The target is a pentapeptide repeat-containing protein from an unclassified Synechococcus, or possibly one domain of it. The binding site is spread across neighbouring loops of the repeats.

Target sequence: IEANLSQANLIWANLSGANLSGANLSGANLSGADLSRADLRGANLRGAKLGGTNLKGANLWGAKLSPGWDQFADLKGAILPDGAIHP

Starting binder, a 93-residue miniprotein: SMSEEETEEKLEELIKALEKVRKMYKINEMLIEDMIKRLREKVKEREEAETEEEKEKIKEQVLVAVDALREKAPIKEEDMEEIREKVKELFSQ

This is the structural model for those sequences.
């Protein structure tokens, strides 16, 4: 099941542990949101605002992102789009 | 560097500024409570940070996140500047 949240205003939303695999989050504003331990595998995050977003332990394997997406995101322990684990 | 007492004082000042904005612009109370919880976590992370680069990144994360409040209400620039100033005071050496 793939959610369509394109352009959604999700600032400071509590989405910890959410299953968002394959979701369309393109252009969404996730500033300050809690996506810790969320499943974002294959999600479309192009154009999403991720500053101050908690992505600790999130799974971003295969997620589609814009350049600079990780600036000011909180990524400790996350699985990055290429499969590496952020230190 | 700031003492634990000074840090708590600055955090309370920031919380007051956020509550003022919440009431003035009728922003959802739970959103502000979540922001305050996250701010307390960021203060703790800064205390545990090992480098100035980590500390600066934490400050920028908070600044970007508080700035996003402008998407929930038409907050005047002067009110946003007050919040940003309190963030900088709390997260400075």
């Amino acid at each position: 099941i793939e959610a369509n949240l394109s352009q959604a205003n999700l600032i400071w939303a509590n989405l910890s542990g959410a299953n968002l695999s394959g979701a369309n989050l393109s252009g969404a504003n996730l500033s300050g949101a809690d996506l810790s331990r969320a499943d974002l595998r294959g999600a479309n995050l192009r154009g999403a605002k991720l500053g101050g977003t908690n992505l600790k332990g999130a799974n971003l394997w295969g997620a589609k992102l814009s350049p600079g997406w990780d600036q000011f995101a909180d990524l400790k322990g996350a699985i990055l789009p290429d499969g590496a684990i952020h230190p | 560097s700031m003492s634990e007492e000074e840090t708590e004082e600055k955090l309370e000042e920031l919380i007051k500024a956020l509550e003022k904005v919440r009431k003035m612009y009728k922003i959802n109370e739970m959103l502000i409570e979540d922001m305050i919880k996250r701010l307390r976590e960021k203060v703790k992370e800064r205390e545990e940070a090992e480098t100035e680069e980590e500390k600066e990144k934490i400050k920028e994360q908070v600044l970007v996140a508080v700035d996003a409040l402008r998407e929930k209400a038409p907050i005047k620039e002067e009110d946003m500047e007050e919040i940003r100033e309190k963030v900088k005071e709390l997260f400075s050496q």

The site ran from the target's Ile11 and Trp12, past Gly32, Gly51 and Gly52, to Phe72, with charges at Asp34, Lys49, Lys56 and Asp74. The binder faced it with its second and third helices. Every structure and effect described here was computed, not measured. Each round altered the parent sequence, meaning the best design up to that point.

## Round 1: Q61I

Q61I, in helix 3, weakened predicted binding. The binder's Gln61 had rested against the target's Phe72 and hydrogen-bonded to the backbone of Ala73. With isoleucine, the binder could not be placed reliably. This shorter side chain, branched close to the backbone, may have fitted the surface poorly. The parent sequence stayed.

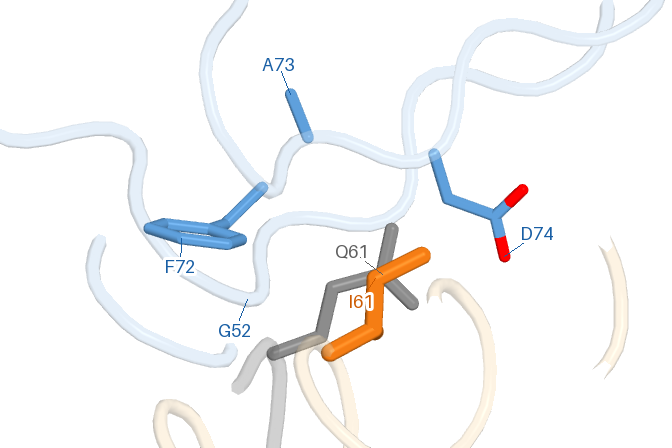
Q61I near the target's Phe72 and Ala73, with the old side chain in gray, the new one in orange and target residues in blue. Throughout, dashed lines are the polar contacts of just the one model drawn; a bond that most other predictions lack is treated as absent in the text.

## Round 2: R38E

Predicted binding was weaker with R38E, in helix 2, and the substitution was dropped. The binder's Arg38 had lain against the target's Trp12 and donated a hydrogen bond to the Gly32 backbone. The variant had no dependable bound arrangement. Glutamate cannot donate that bond, and its charge may have been unwelcome near the target's Asp34.

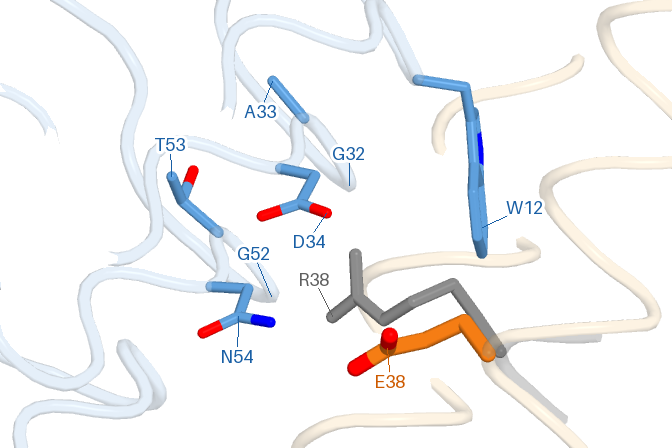
R38E with the target's Trp12, Gly32 and Asp34.

## Round 3: M35G

M35G, in helix 2, gave stronger predicted binding and entered the parent sequence. The binder's Met35 had packed against the target's Trp12, which glycine hardly reached. The binder's Leu69 now met the tryptophan, while Ala65 stopped packing on it and Glu71 let go of the target's Asn29. Glycine usually destabilizes a helix, but removing a side chain here may have given the large indole ring room to settle between the helices.

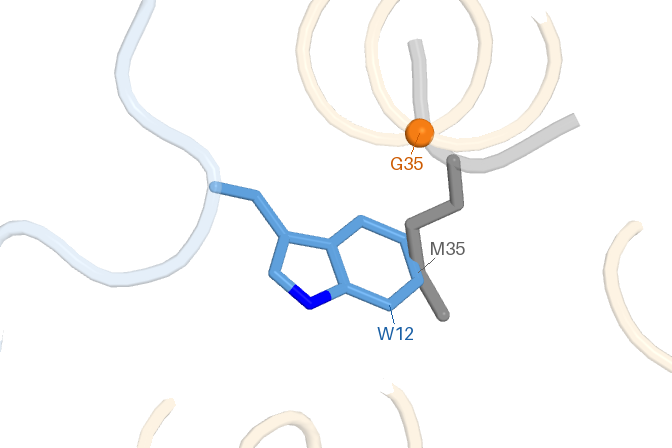
M35G beside the target's Trp12.

## Round 4: R38Q + Q61F

Together, R38Q + Q61F strengthened predicted binding, and both were carried forward. The binder's Gln38 kept arginine's hydrogen bond to the target's Gly32 backbone and its packing on Asp34, but lost touch with Trp12, which the binder's Ile32 now contacted.

Phe61 gave up glutamine's backbone hydrogen bonds and its contact with the target's Phe72, and lay across Gly52, Thr53, Asn54, Ala73 and Asp74. A flat ring can cover the exposed backbone around a glycine, which may have helped, though the effects of the two substitutions could not be separated.

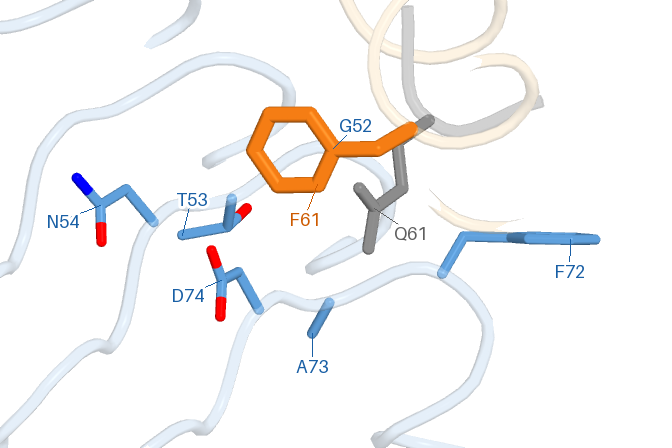
Q61F with the target's Gly52, Thr53, Asn54, Phe72, Ala73 and Asp74.

## Round 5: V64N

With V64N, in helix 3, predicted binding became much weaker, so valine stayed. The binder's Val64 had touched the target's Gly51, Gly52 and Phe72. Asparagine lost Gly52, and the binder's Glu71 came away from Ile11. The likely cost was placing a polar amide in a snug spot with no hydrogen bond to compensate.

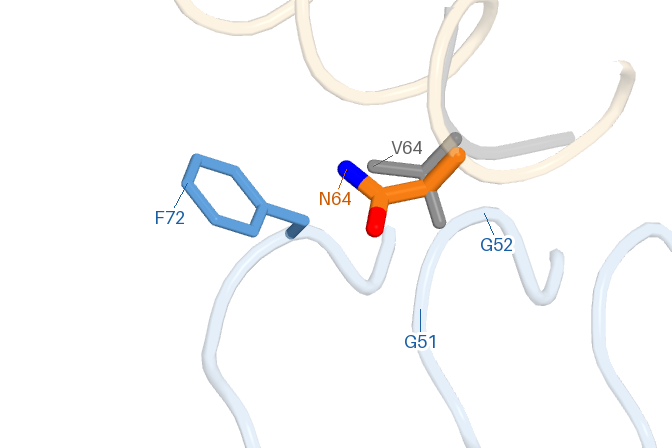
V64N facing the target's Gly51, Gly52 and Phe72.

## Round 6: E71L

E71L, further along helix 3, made predicted binding far weaker and was discarded. The binder's Glu71 had made a backbone hydrogen bond with the target's Asn9 and leaned on Ile11. The leucine variant yielded no trustworthy complex. Leucine could in principle keep both contacts, so they do not explain the result. The starting design offered a clue: there, glutamate also paired with the target's Asn29 and Lys49, as leucine cannot.

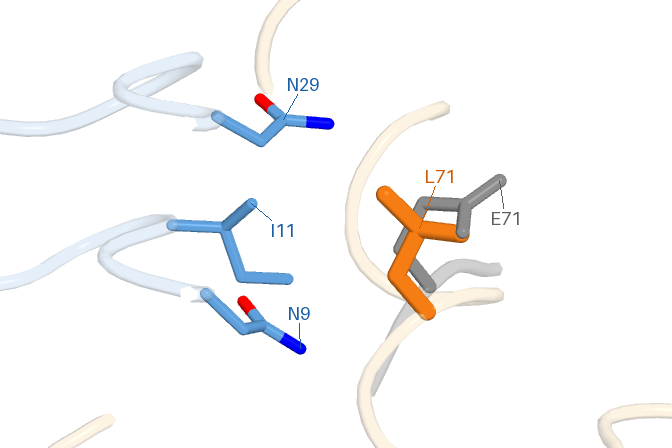
E71L near the target's Asn9, Ile11 and Asn29.

## Round 7: Q38H + K72G

Predicted binding was far weaker for Q38H + K72G, and neither was kept. The binder's Gln38 had engaged the target's Gly32 and Asp34, while Lys72 had packed on Ile11. Afterwards, the binder's position was uncertain. Histidine may have lacked glutamine's flexible reach, and glycine removed lysine's hydrocarbon stem while possibly loosening the helix. Either or both could have been responsible.

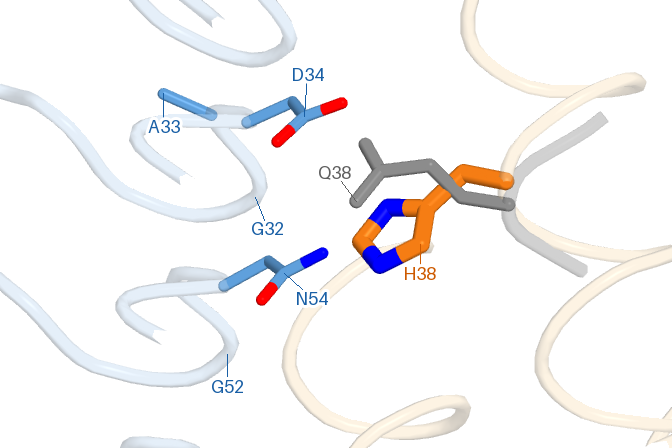
Q38H with the target's Gly32, Asp34 and Asn54.

## Round 8: I32F + Q38S

The helix 2 pair I32F + Q38S led to weaker predicted binding, leaving the parent sequence as it was. The binder's Phe32 packed on the target's Trp12, as isoleucine had. Ser38 made no lasting contact, whereas glutamine had reached the target's Gly32 and Asp34. Serine was probably too short, although the bulkier phenylalanine may also have contributed.

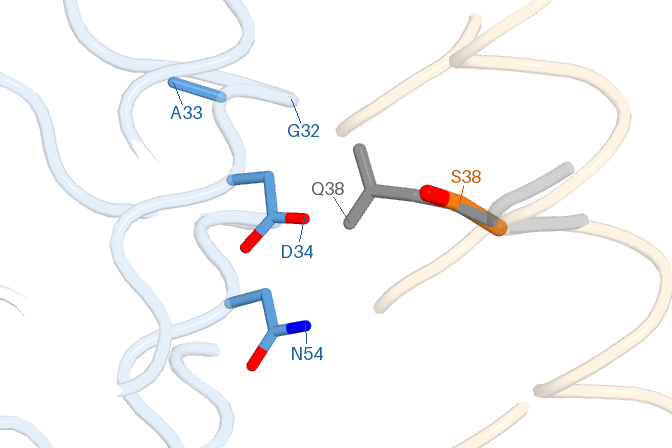
Q38S opposite the target's Gly32, Asp34 and Asn54.

## Round 9: D34E

D34E, in helix 2, left predicted binding about the same and was not adopted. The binder's Asp34 and its replacement both touched the target's Asn14. The longer glutamate also brought its negative charge close to the target's own Asp34, so the extra reach apparently offered no net benefit.

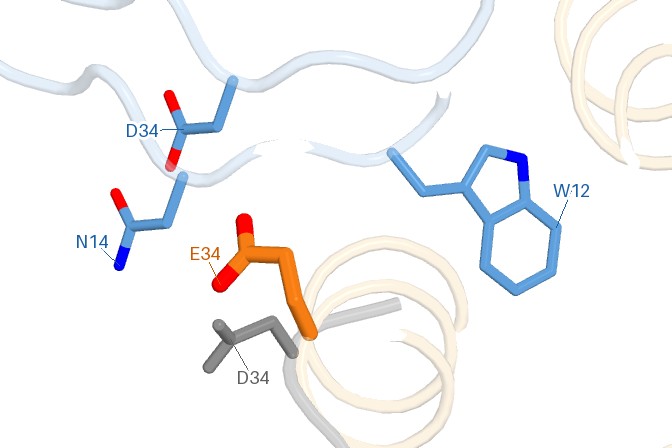
The binder's D34E with the target's Trp12, Asn14 and Asp34.

## Round 10: E45D

Predicted binding grew stronger with E45D, in helix 2, which joined the parent sequence. Like glutamate before it, the binder's Asp45 formed a salt bridge with the target's Lys56 while sitting near the similarly charged Asp74. Elsewhere, the binder's Val64 lost contact with Gly52. The shorter acid may have balanced attraction and repulsion better, but the contacts did not explain the gain.

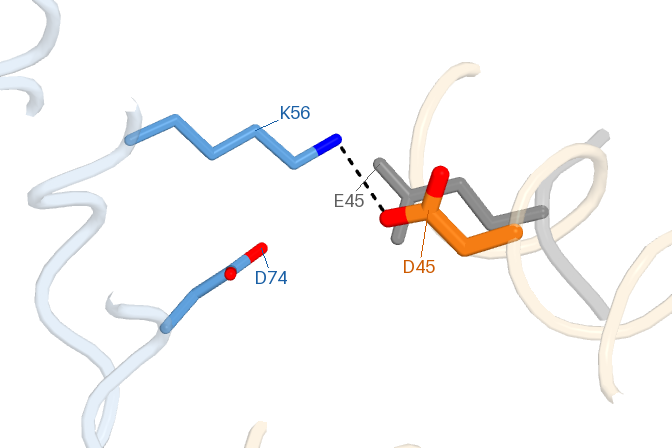
E45D near the target's Lys56 and Asp74.

## Round 11: L69H

L69H, in helix 3, produced much weaker predicted binding and was set aside. The binder's Leu69 had packed against the target's Trp12, and with histidine no reliable docking emerged. A rigid, polar ring was presumably a poor substitute for leucine's shape and greasy surface.

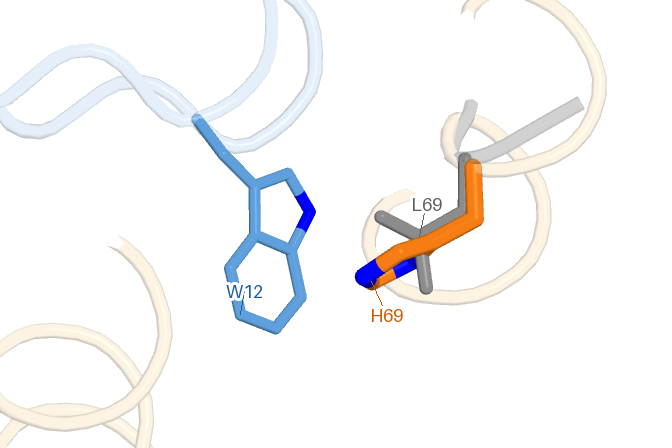
L69H beside the target's Trp12.

## Round 12: F61Y

F61Y made essentially no difference to predicted binding, and phenylalanine remained. The binder's Tyr61 covered the same patch and added hydrogen bonds to the backbone of the target's Gly52 and Asn54. Meanwhile, the binder's Gln38 exchanged its bond to Gly32 for one to the target's Asp34. New hydrogen bonds often just replace bonds to water, which may be why these brought no advantage.

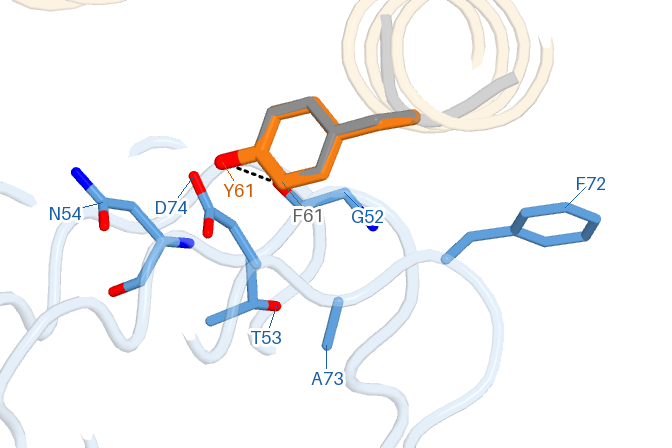
F61Y over the target's Gly52, Thr53, Asn54, Ala73 and Asp74.

## Round 13: E60G + A65M

Stronger predicted binding followed E60G + A65M, both in helix 3, and the pair passed into the parent sequence. The binder's Glu60 had packed on the target's Phe72, which glycine only grazed. Met65 preserved alanine's backbone hydrogen bond to Trp12 and added packing against Trp12 and the target's Gly32. Flexible methionine may have filled spare room beside the indole, and removing a charge beside Phe72 may also have helped. Neither was tested alone.

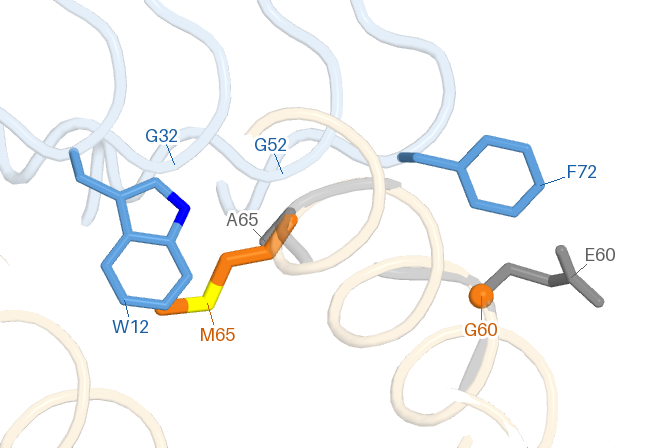
E60G and A65M with the target's Trp12, Gly32, Gly52 and Phe72.

## Round 14: L18Q + L31M

L18Q + L31M, in helices 1 and 2, sharply weakened predicted binding and went no further. The binder's position 18 only brushed the target's Trp12 before and after, and Met31 packed on it as leucine had. The binder's Val64 regained the target's Gly52, but its Asp34 lost Asn14 and its Glu71 lost the backbone bond to Asn9. These shifts suggested a disturbed helical bundle, perhaps from the polar glutamine, though methionine could not be ruled out.

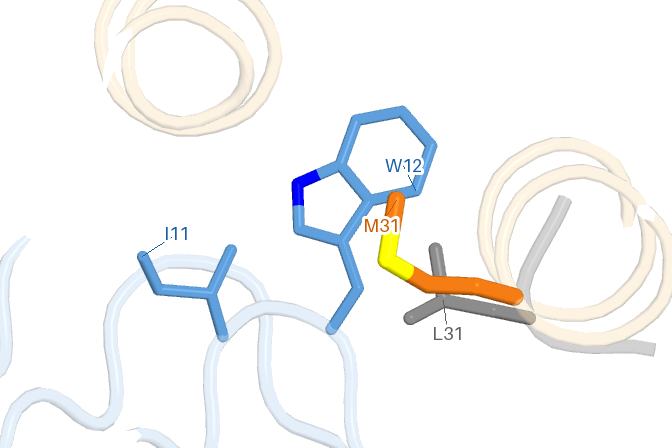
L31M near the target's Ile11 and Trp12.

## Round 15: D34N

With D34N, predicted binding was stronger, and the parent sequence took it up. The binder's Asp34 had rested on the target's Asn14, whereas asparagine hydrogen-bonded to the backbone of Trp12. The binder's Gln38 also gained a bond to Asn54. Unlike either acid tried here, an amide can donate a hydrogen bond and carries no charge to repel the target's Asp34. Both properties may have mattered.

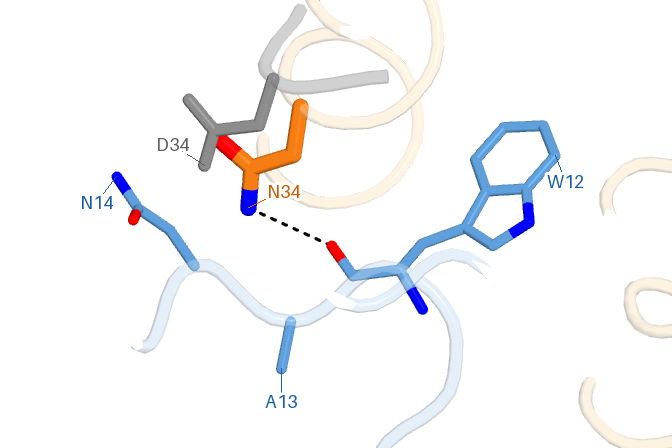
The binder's D34N with the target's Trp12, Ala13 and Asn14.

## Round 16: L69F

Predicted binding was much weaker with L69F, which was not retained. The binder's Phe69 still packed on the target's Trp12, and its Glu41 gained a salt bridge to Lys56. However, the hydrogen bonds from Gln38 to the target's Asn54 and from the Glu71 backbone to Asn9 disappeared. The larger ring may have nudged the binder out of position, suggesting that hydrophobicity alone was not enough here.

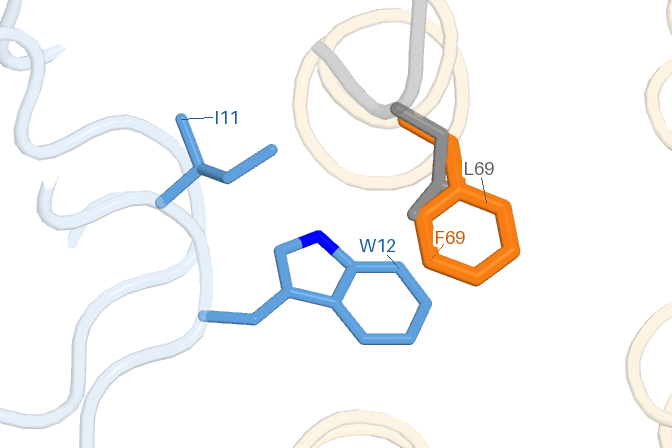
L69F with the target's Ile11 and Trp12.

## Round 17: L69E

L69E resulted in far weaker predicted binding, so leucine stayed. The binder's Glu69 still touched the target's Trp12, while its Asn34 picked up Asn14 and its Lys37 formed a salt bridge with the target's Asp34. The hydrogen bonds to Asn54 and Asn9 were again lost. Holding a charge against the indole was probably costly, and with histidine and phenylalanine also faring badly, the position seemed to need both leucine's shape and its nonpolar character.

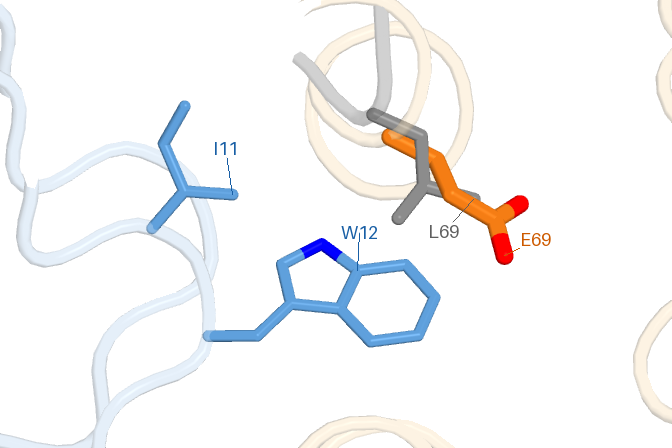
L69E with the target's Ile11 and Trp12.

## What this target wants

The best design came from round 15 and carried D34N + M35G + R38Q + E45D + E60G + Q61F + A65M. Its interface was modelled with confidence, and its predicted binding was far stronger than the starting design's.

Final sequence: SMSEEETEEKLEELIKALEKVRKMYKINEMLIENGIKQLREKVKDREEAETEEEKEKIKGFVLVMVDALREKAPIKEEDMEEIREKVKELFSQ

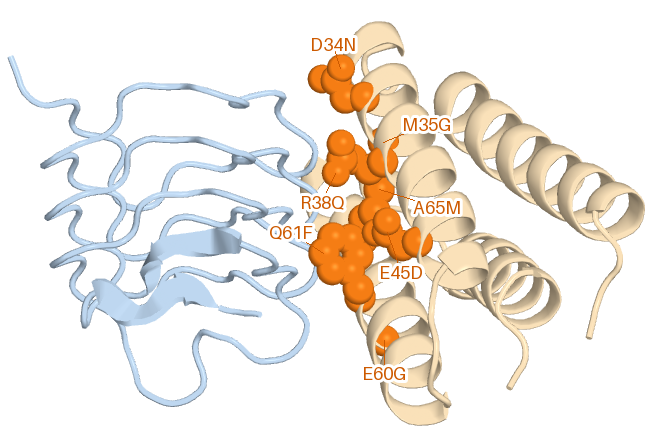
The whole final complex, with the target in pale blue, the binder in pale orange and side chains that differ from the start as orange spheres.

Above all, the predictions favor a well-fitted, nonpolar pocket for the target's Trp12. The binder lined it with Leu18, Leu31, Ile32, Met65 and Leu69, with Gly35 apparently making room. Ringed or charged replacements for Leu69 are best avoided.

Over the target's Gly51 to Asn54 and Phe72 to Asp74, they favor an aromatic ring at binder position 61, either phenylalanine or tyrosine, and a small hydrophobic residue such as valine at 64. Isoleucine at 61 and a polar amide at 64 both fared poorly.

Near the target's Asp34, they favor neutral amides: the binder's Asn34 bonding to the Trp12 backbone, and Gln38 reaching the target's Asp34 and Asn54. Acids were less suitable at both positions, and variants with histidine or serine at 38 also lost ground, though each carried another substitution.

At the edges, the predictions favor a short acid at binder position 45 for the target's Lys56, and keeping Glu71 for Asn9, Asn29 and Lys49. The binder's Lys42 paired with Asp74, and its Ala68 and Lys72 covered Ile11, although none of these was tested alone. Extra polar contacts did not guarantee stronger predicted binding, and new salt bridges did not make up for replacing the leucine beside Trp12.